# Designing a nanobody against an Aha1-like domain from Bacteroidota

A tryptophan in a surface loop is the landmark of this site, which also takes in several phenylalanines and a helix bearing both acidic and nonpolar side chains. The target is an Activator of Hsp90 ATPase homologue 1/2-like C-terminal domain-containing protein from Bacteroidota, and the binder is a 125-residue nanobody. No experiment stands behind the structures or binding outcomes here; all are computed predictions.

Target sequence: MKPGNLVATVLVGSPLDIVWKNWITPEDIKKWNIPFDNWCCPVVENEVKEGGRFFFRMETKDGREGFDHKGKYDEVIPLQYIKYTQDDGRKSVIEFQQIDRNTIVRESFEPEKLVPDEVQQEFCQSVLQRFKTYVEEKDEIAEQIKSG

Starting nanobody: QVQLVESGGGSVQAGGSLRLSCAASGSIGSNSFVGWFRQAPGKEREGVAALNTDRGKAYYANSVKGRFTVSLDNAKNTVYLQMNSLKPEDTALYYCAASRNEPPRNFFKGNAHYWGQGTQVTVSA

The two are predicted to dock like this:
Amino acid sequence: MKPGNLVATVLVGSPLDIVWKNWITPEDIKKWNIPFDNWCCPVVENEVKEGGRFFFRMETKDGREGFDHKGKYDEVIPLQYIKYTQDDGRKSVIEFQQIDRNTIVRESFEPEKLVPDEVQQEFCQSVLQRFKTYVEEKDEIAEQIKSG
Amino acid sequence: QVQLVESGGGSVQAGGSLRLSCAASGSIGSNSFVGWFRQAPGKEREGVAALNTDRGKAYYANSVKGRFTVSLDNAKNTVYLQMNSLKPEDTALYYCAASRNEPPRNFFKGNAHYWGQGTQVTVSA
Repeated sequence: MKPGNLVATVLVGSPLDIVWKNWITPEDIKKWNIPFDNWCCPVVENEVKEGGRFFFRMETKDGREGFDHKGKYDEVIPLQYIKYTQDDGRKSVIEFQQIDRNTIVRESFEPEKLVPDEVQQEFCQSVLQRFKTYVEEKDEIAEQIKSG
Repeated sequence: QVQLVESGGGSVQAGGSLRLSCAASGSIGSNSFVGWFRQAPGKEREGVAALNTDRGKAYYANSVKGRFTVSLDNAKNTVYLQMNSLKPEDTALYYCAASRNEPPRNFFKGNAHYWGQGTQVTVSA
């Protein structure tokens, strides 16, 4: 763990391969990468490989406010971790660890200086929580269809 | 339209306390965030504290957390900043600010829609 980094963690009640797929797939990202109520993520470009780029647009549903999350993947080890650098130079690591039939997703990131640490940590944690909810609900629906 | 007028600035010795007030001329509760910025001579303006008006959640710059408290009195349409354990580094011009429909991150980056004129706080060693 790099000193000064902020950390957010979630335990997802789904296997690693399902969690990984939902993390990297643009159509899924558009559905879970929503930072606040009344916001959406209408544009996702995600080239998940070393040297690949990503671009996520988050904005209010009326389109009046928004921001971009963009950068470059430094290292991608499928089903294990992703290292990336945002365009402002801040580095992050996303780690995936399967425990039994569940998956721990842990994001460690360099904070930006103008924003309180609590604000940044809460933002990241809330997005991870939305990801957890999205994957678990989608997985439950798929299990019900298979069982039915 | 919201007009913001700060008061309560002044001089105090290190370790002392001050309470800043920000009277609003329009409904302050219709803004997503209300809070305080400060700017010392030759430095960038920085966010100090903000209050999410819907949730009642307060956020603080790392340098002031545990010492400063932001609050809102809806009946008086007034935002407060209680500053305790003041340090010489807290010397600055303090601005009240309000913003509509912004994430906390954007507010702290200075993306507020309404600004006061500022009130001076000076903390001597």

Residues are numbered sequentially along each chain, without an antibody numbering scheme. In the starting model, the binder's CDR2 loop and nearby framework face the target helix. Binder K57 forms salt bridges with target E118 and E122, while binder Y59 rests on target V119 and hydrogen-bonds to E122. From the framework, N62 hydrogen-bonds to target D117 and K65 pairs with target E118.

CDR3 covers the rest. Its P103 and P104 lie against target F36, W39 and V119, and its F108 covers target V115, P116 and V119. Binder R105 and K109 pair with target E112, and binder E102 sits near the like-charged target E65. Every edit below is made to the binder, and each variant is compared with the working design, the best one so far.

1. The variant K57→G/A58→F is predicted to be affinity-reducing. In CDR2, glycine removes the positive charge that pairs with target E118 and E122, and phenylalanine adds bulk where alanine has no steady contact. The variant cannot be placed reliably on the target. Lost charge pairing, a looser backbone or crowding could each contribute, and the edits cannot be judged separately. The starting sequence remains the working design.

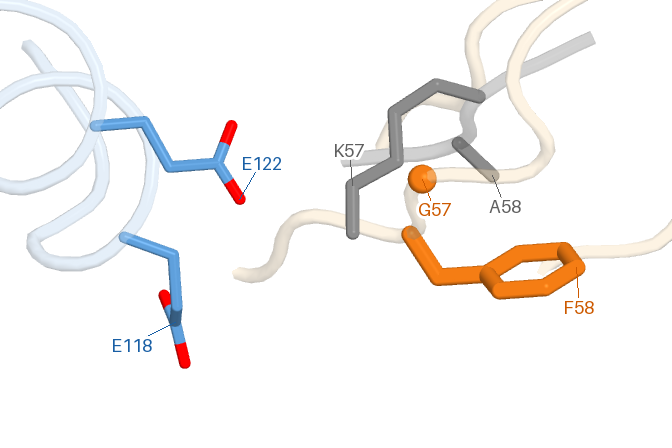
K57→G/A58→F near target E118 and E122, with old side chains in gray, new ones in orange and target residues in blue. Only one of the repeated predictions is pictured each time, with dashes for its possible hydrogen bonds; the description keeps to bonds found in a majority of the models.

2. Predicted binding with P104→A improves. The CDR3 proline touches target F36 and V119, whereas alanine keeps only V119. Elsewhere, binder N106 now rests against target F67 and binder H113 hydrogen-bonds to target E65. Proline restricts the backbone, so removing its ring may let the loop settle into a better overall fit despite the local loss. The edit is carried forward.

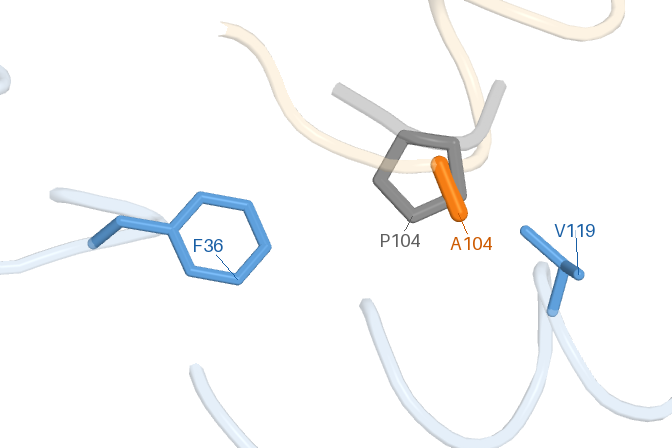
P104→A with target F36 and V119.

3. Variant F108→D behaves in the model as a severely compromised binder. The CDR3 phenylalanine covers the nonpolar patch of target V115, P116 and V119, and with aspartate no dependable binding arrangement emerges. A short, charged side chain is costly to remove from water, and this patch offers it little in return. F108 stays.

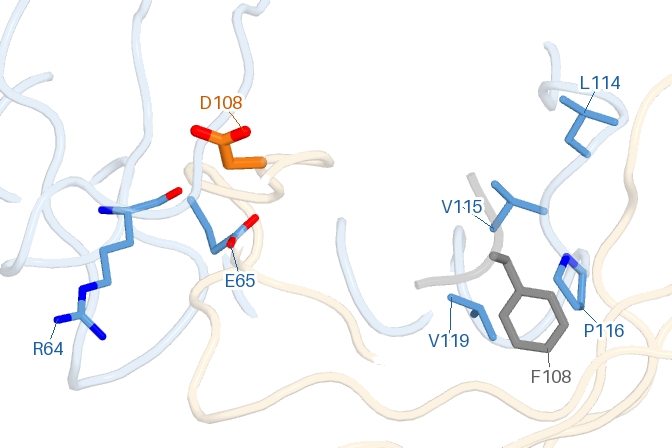
F108→D laid onto the earlier design's pose, with target residues including V115, P116 and V119.

4. For K57→Y/F108→L, the computed call is binding greatly weakened relative to the working design. Tyrosine cannot reproduce the lysine's salt bridges to target E118 and E122. Leucine is nonpolar, but offers target V115, P116 and V119 less surface than a flat ring. With the variant's position uncertain and both edits made together, the loss cannot be assigned to either. Neither is kept.

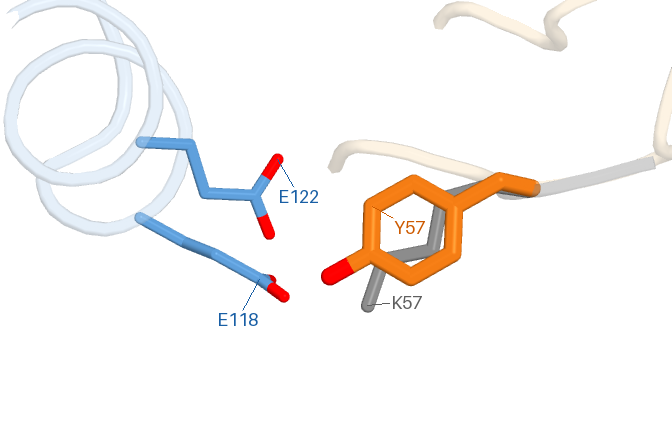
K57→Y, with the variant laid onto the earlier design's pose, beside target E118 and E122.

5. The F108→W variant is expected to bind the target worse. Tryptophan still lies on target V115 and P116 and adds a hydrogen bond to the backbone of L114, but it leaves V119. Binder P103 and N106 gain contacts with target P35 and W39, respectively, while binder K65 loses its salt bridge to target E118 and binder R105 leaves target V115. The larger ring seems to shift the interface at a cost that the new contacts do not repay, and the edit is dropped.

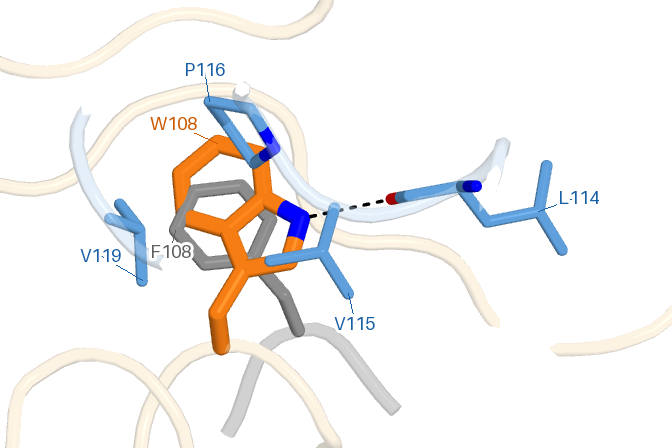
F108→W with target L114, V115, P116 and V119.

6. Now, when it comes to Y59→I, predicted binding gets much worse. In the working design, this CDR2 tyrosine lies along target E118, V119 and E122 and hydrogen-bonds to E122. Isoleucine has neither the ring nor the hydroxyl, and the model finds no convincing placement for the variant. Nonpolar character alone appears insufficient on this partly charged helix, so Y59 stays.

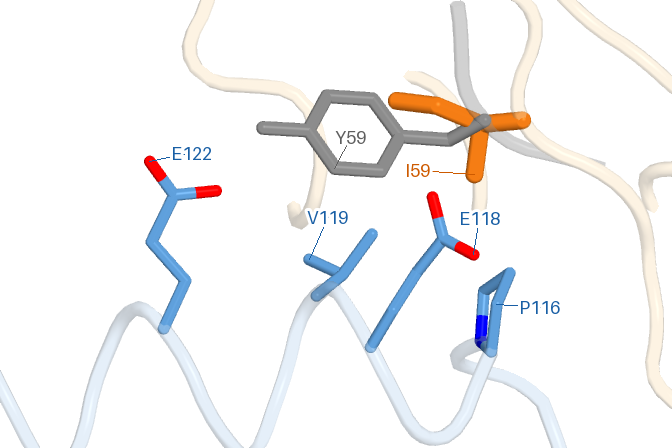
Y59→I with target P116, E118, V119 and E122.

7. The variant Y59→W is classed by prediction as affinity-reducing. Tryptophan is aromatic and can donate a hydrogen bond, but it is wider than tyrosine and holds its donor in a different place. The modelled complex is too uncertain to show new contacts. Taken with the isoleucine result, this suggests that an aromatic face helps, and that tyrosine's shape and reach toward target E122 also matter. The edit is not kept.

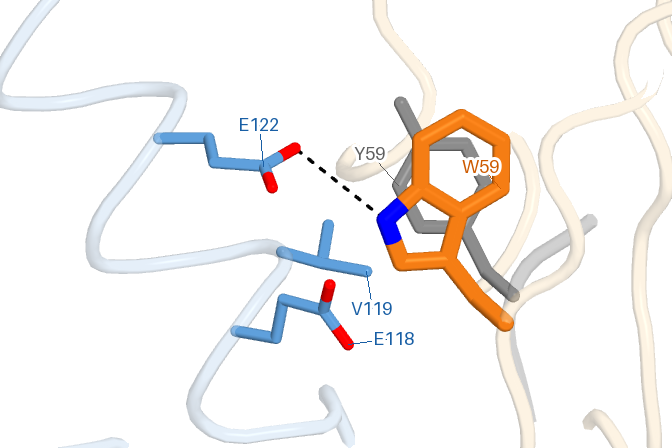
Y59→W with target E118, V119 and E122.

8. Predicted binding with F108→M worsens sharply. A flexible chain replaces the ring on target V115, P116 and V119, and the binder no longer docks in a trustworthy way. Since aspartate, tryptophan and methionine all fall short, the patch seems to favor a rigid, nonpolar ring of about phenylalanine's size. The working design still carries only P104→A.

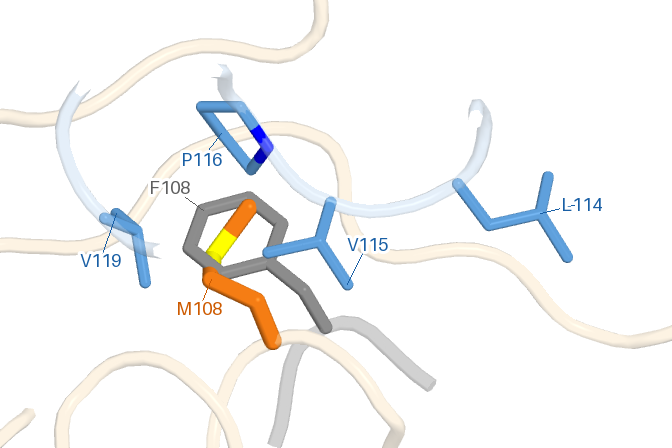
F108→M with target L114, V115, P116 and V119.

9. Variant N101→S/K109→R behaves in the model as a greatly improved binder. In CDR3, the asparagine only grazes target N38, W39, T60 and E65, whereas serine hydrogen-bonds to E65. The neighboring binder E102 gains a hydrogen bond to target W39 and another, through its backbone, to target E65. Arginine keeps the lysine's salt bridge to target E112, though it leaves target V115 and sits near the positive target R90. Binder R105 parts from both of those charged target residues, and binder K57 loses its bridge to target E118. The new hydrogen bonds are a plausible source of the gain, but this variant does not separate the edits. Both are carried forward.

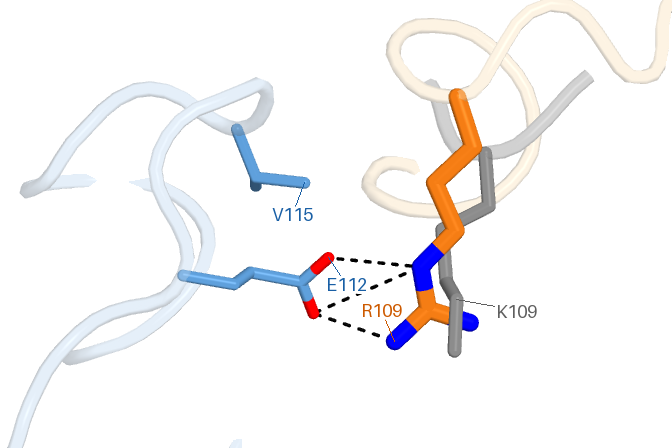
K109→R with target E112 and V115.

10. For S101→A, the computed call is binding much weakened relative to the working design. The edit removes only a hydroxyl, leaving alanine to brush target T60 and E65. The serine's bond to E65 disappears, as do the bonds from binder E102 to target W39 and E65. Binder K57 regains target E118 and binder P103 reaches target F123, while binder R100 comes near the like-charged target R64. The hydroxyl therefore appears to organize its neighbor's bonds as well as making its own. S101 stays.

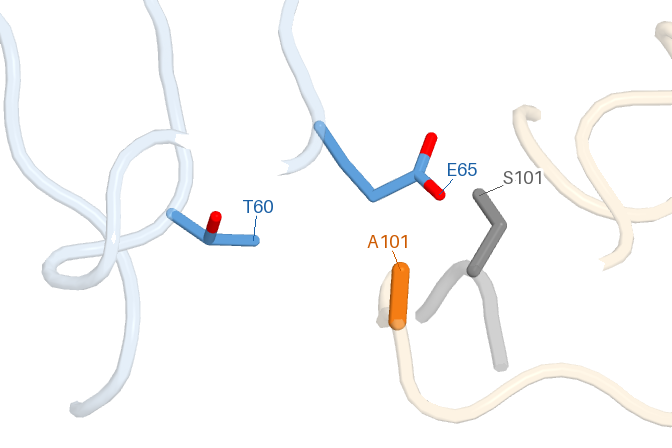
S101→A with target T60 and E65.

11. The E102→L variant is predicted to bind the target worse. Leucine rests against target W39 and E65, where glutamate makes hydrogen bonds. Binder S101 also trades its bond to target E65 for a backbone bond to target W39. Binder K57 again pairs with target E118, and binder P103 meets target F123. Removing a negative charge beside an acidic target residue might look helpful, but the polar network seems to be worth more. E102 is retained.

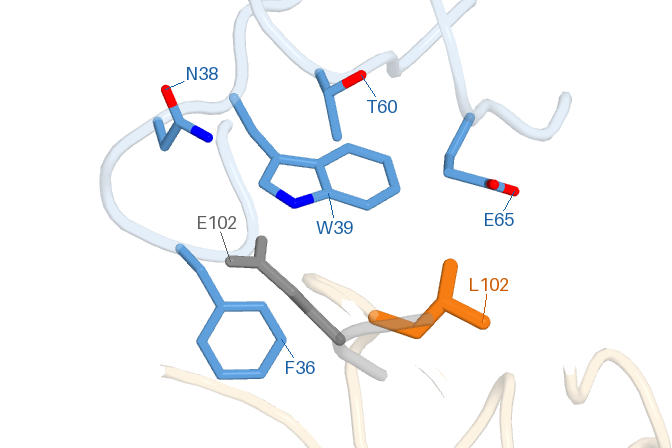
E102→L with target F36, N38, W39, T60 and E65.

12. Now, with S101→G, modelled binding gets far worse. Glycine hardly reaches target E65, binder E102 loses its bond to target W39, and binder Y59 no longer lies against target E118 and E122. The salt bridge from binder K57 to target E118 returns without making up the difference. Both glycine and alanine suggest that small size is not enough here and that the serine hydroxyl matters. The edit is dropped.

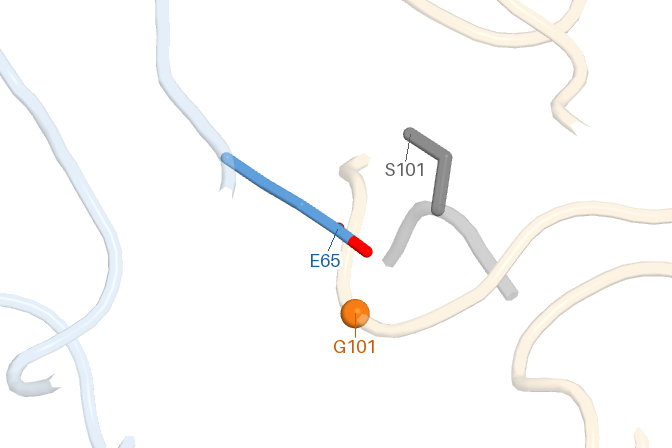
S101→G with target E65.

13. The variant Y59→S/F108→Q is predicted to be strongly affinity-reducing. Smaller polar side chains replace both the ring along target E118, V119 and E122 and the ring over target V115, P116 and V119. No reliable complex results. The share of each edit is unknown, although the loss agrees with the single edits at both positions. Both rings stay.

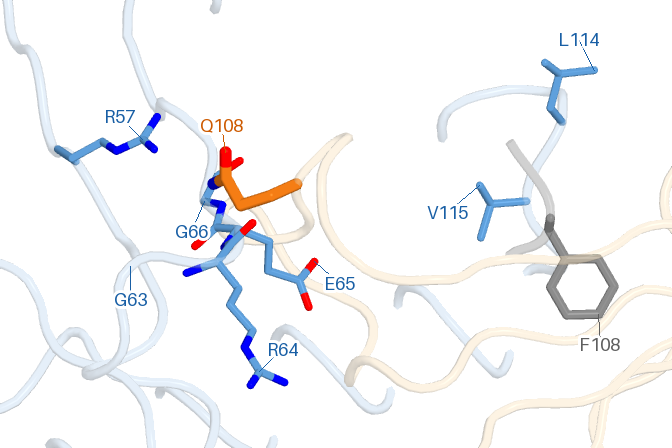
F108→Q, with the variant laid onto the earlier design's pose, among target residues including R64, E65, L114 and V115.

14. Computed binding with E102→F worsens greatly. Phenylalanine gives up the hydrogen bonds to target W39 and E65 and makes only glancing contact with E65. Unlike leucine, it does not settle against W39, which may explain the larger loss. Binder K57 once more regains target E118, so that salt bridge looks like a poor guide to overall quality. The working design is unchanged.

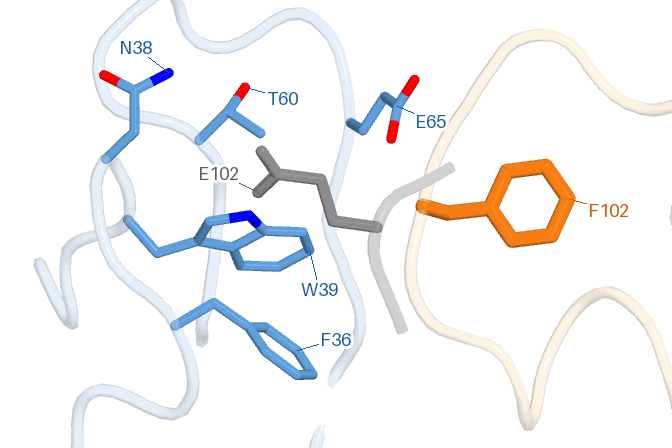
E102→F with target F36, N38, W39, T60 and E65.

15. Variant P103→L behaves in the model as a much improved binder. The CDR3 proline contacts target F36 and W39. Leucine keeps W39 and exchanges F36 for target P35 and F67. Its longer, branched side chain probably fills this largely aromatic region better, linking the target's tryptophan loop to the strand that carries F67. A freer backbone may also help. The edit is carried forward.

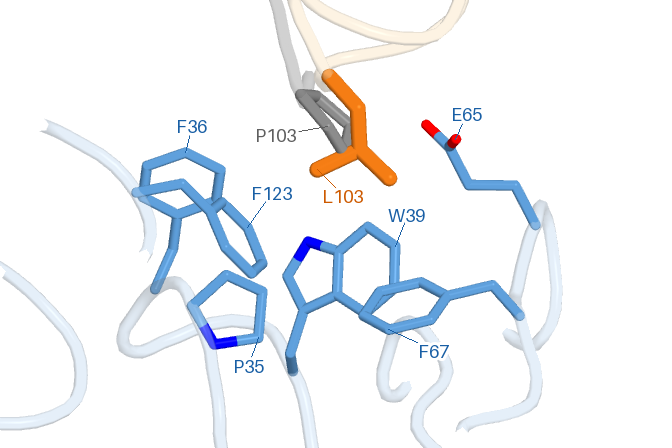
P103→L with target P35, F36, W39, E65, F67 and F123.

16. For R55→S, the computed call is binding essentially unchanged relative to the working design. Neither arginine nor serine at this CDR2 position makes lasting contact with the target, which likely explains why a large change in size and charge matters so little. R55 is retained.

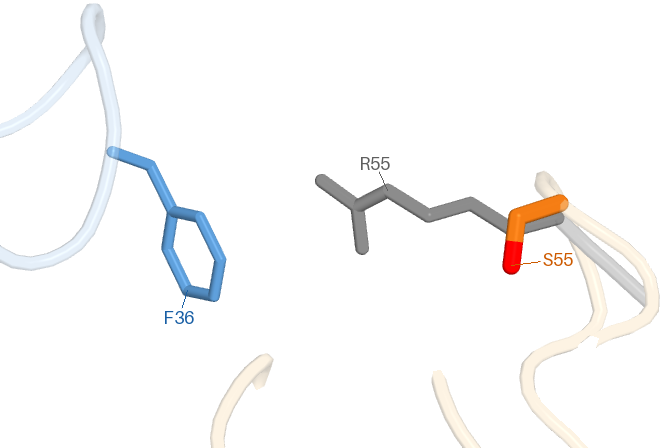
R55→S with target F36.

17. The A104→P/R109→G variant is expected to bind the target worse. Proline touches target V119, as alanine does. Glycine loses the salt bridge to target E112, along with the like-charge approach to target R90, and binder R105 comes away from target F123. Variant 2 suggests that proline carries a cost, and the missing salt bridge may add to it, but their contributions are not separated here. Neither edit is kept.

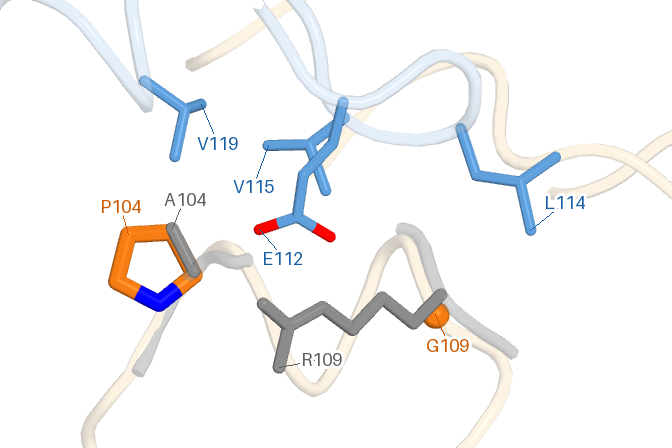
A104→P/R109→G with target E112, L114, V115 and V119.

The best design overall is variant 15, which carries N101→S/P103→L/P104→A/K109→R, all in CDR3. It is predicted to bind far better than the starting nanobody, and its interface is modelled with confidence.

Final nanobody: QVQLVESGGGSVQAGGSLRLSCAASGSIGSNSFVGWFRQAPGKEREGVAALNTDRGKAYYANSVKGRFTVSLDNAKNTVYLQMNSLKPEDTALYYCAASRSELARNFFRGNAHYWGQGTQVTVSA

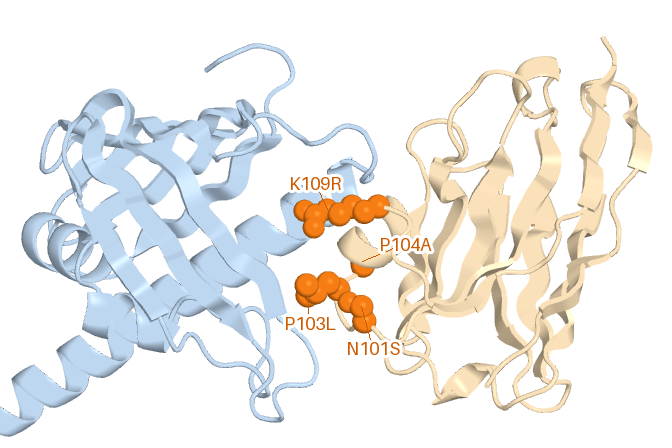
The whole final complex, with the target in pale blue, the binder in pale orange and the side chains that differ from the start as orange spheres.

Along the target helix and the loop before it, the predictions favor closely fitted aromatic side chains. Tyrosine at binder position 59 covers target E118, V119 and E122 and supplies a hydrogen bond, while phenylalanine at 108 covers target V115, P116 and V119. The binder framework supports them through N62, K65 and the backbone of Y60, which engage target D117 and E118, although no variant tests those positions.

Around target W39 and E65, the predictions favor polar residues followed by nonpolar ones. Binder S101 bonds to target E65, and binder E102 in the final model bonds to target N38, W39 and E65 and pairs with target R64. Leucine suits binder position 103, against target P35, W39 and F67, and alanine suits 104. Binder R105 lies on target F67, V115 and F123. A positive side chain at 109 pairs with target E112, though arginine's advantage over lysine is not established.

The predictions argue against replacing binder Y59 or F108, even with a larger ring, and against removing the hydroxyl at 101, making 102 hydrophobic, or using proline at 103 or 104. They also favor keeping the CDR3 hydrogen bonds to target W39 and E65 over recovering the salt bridge from binder K57 to target E118.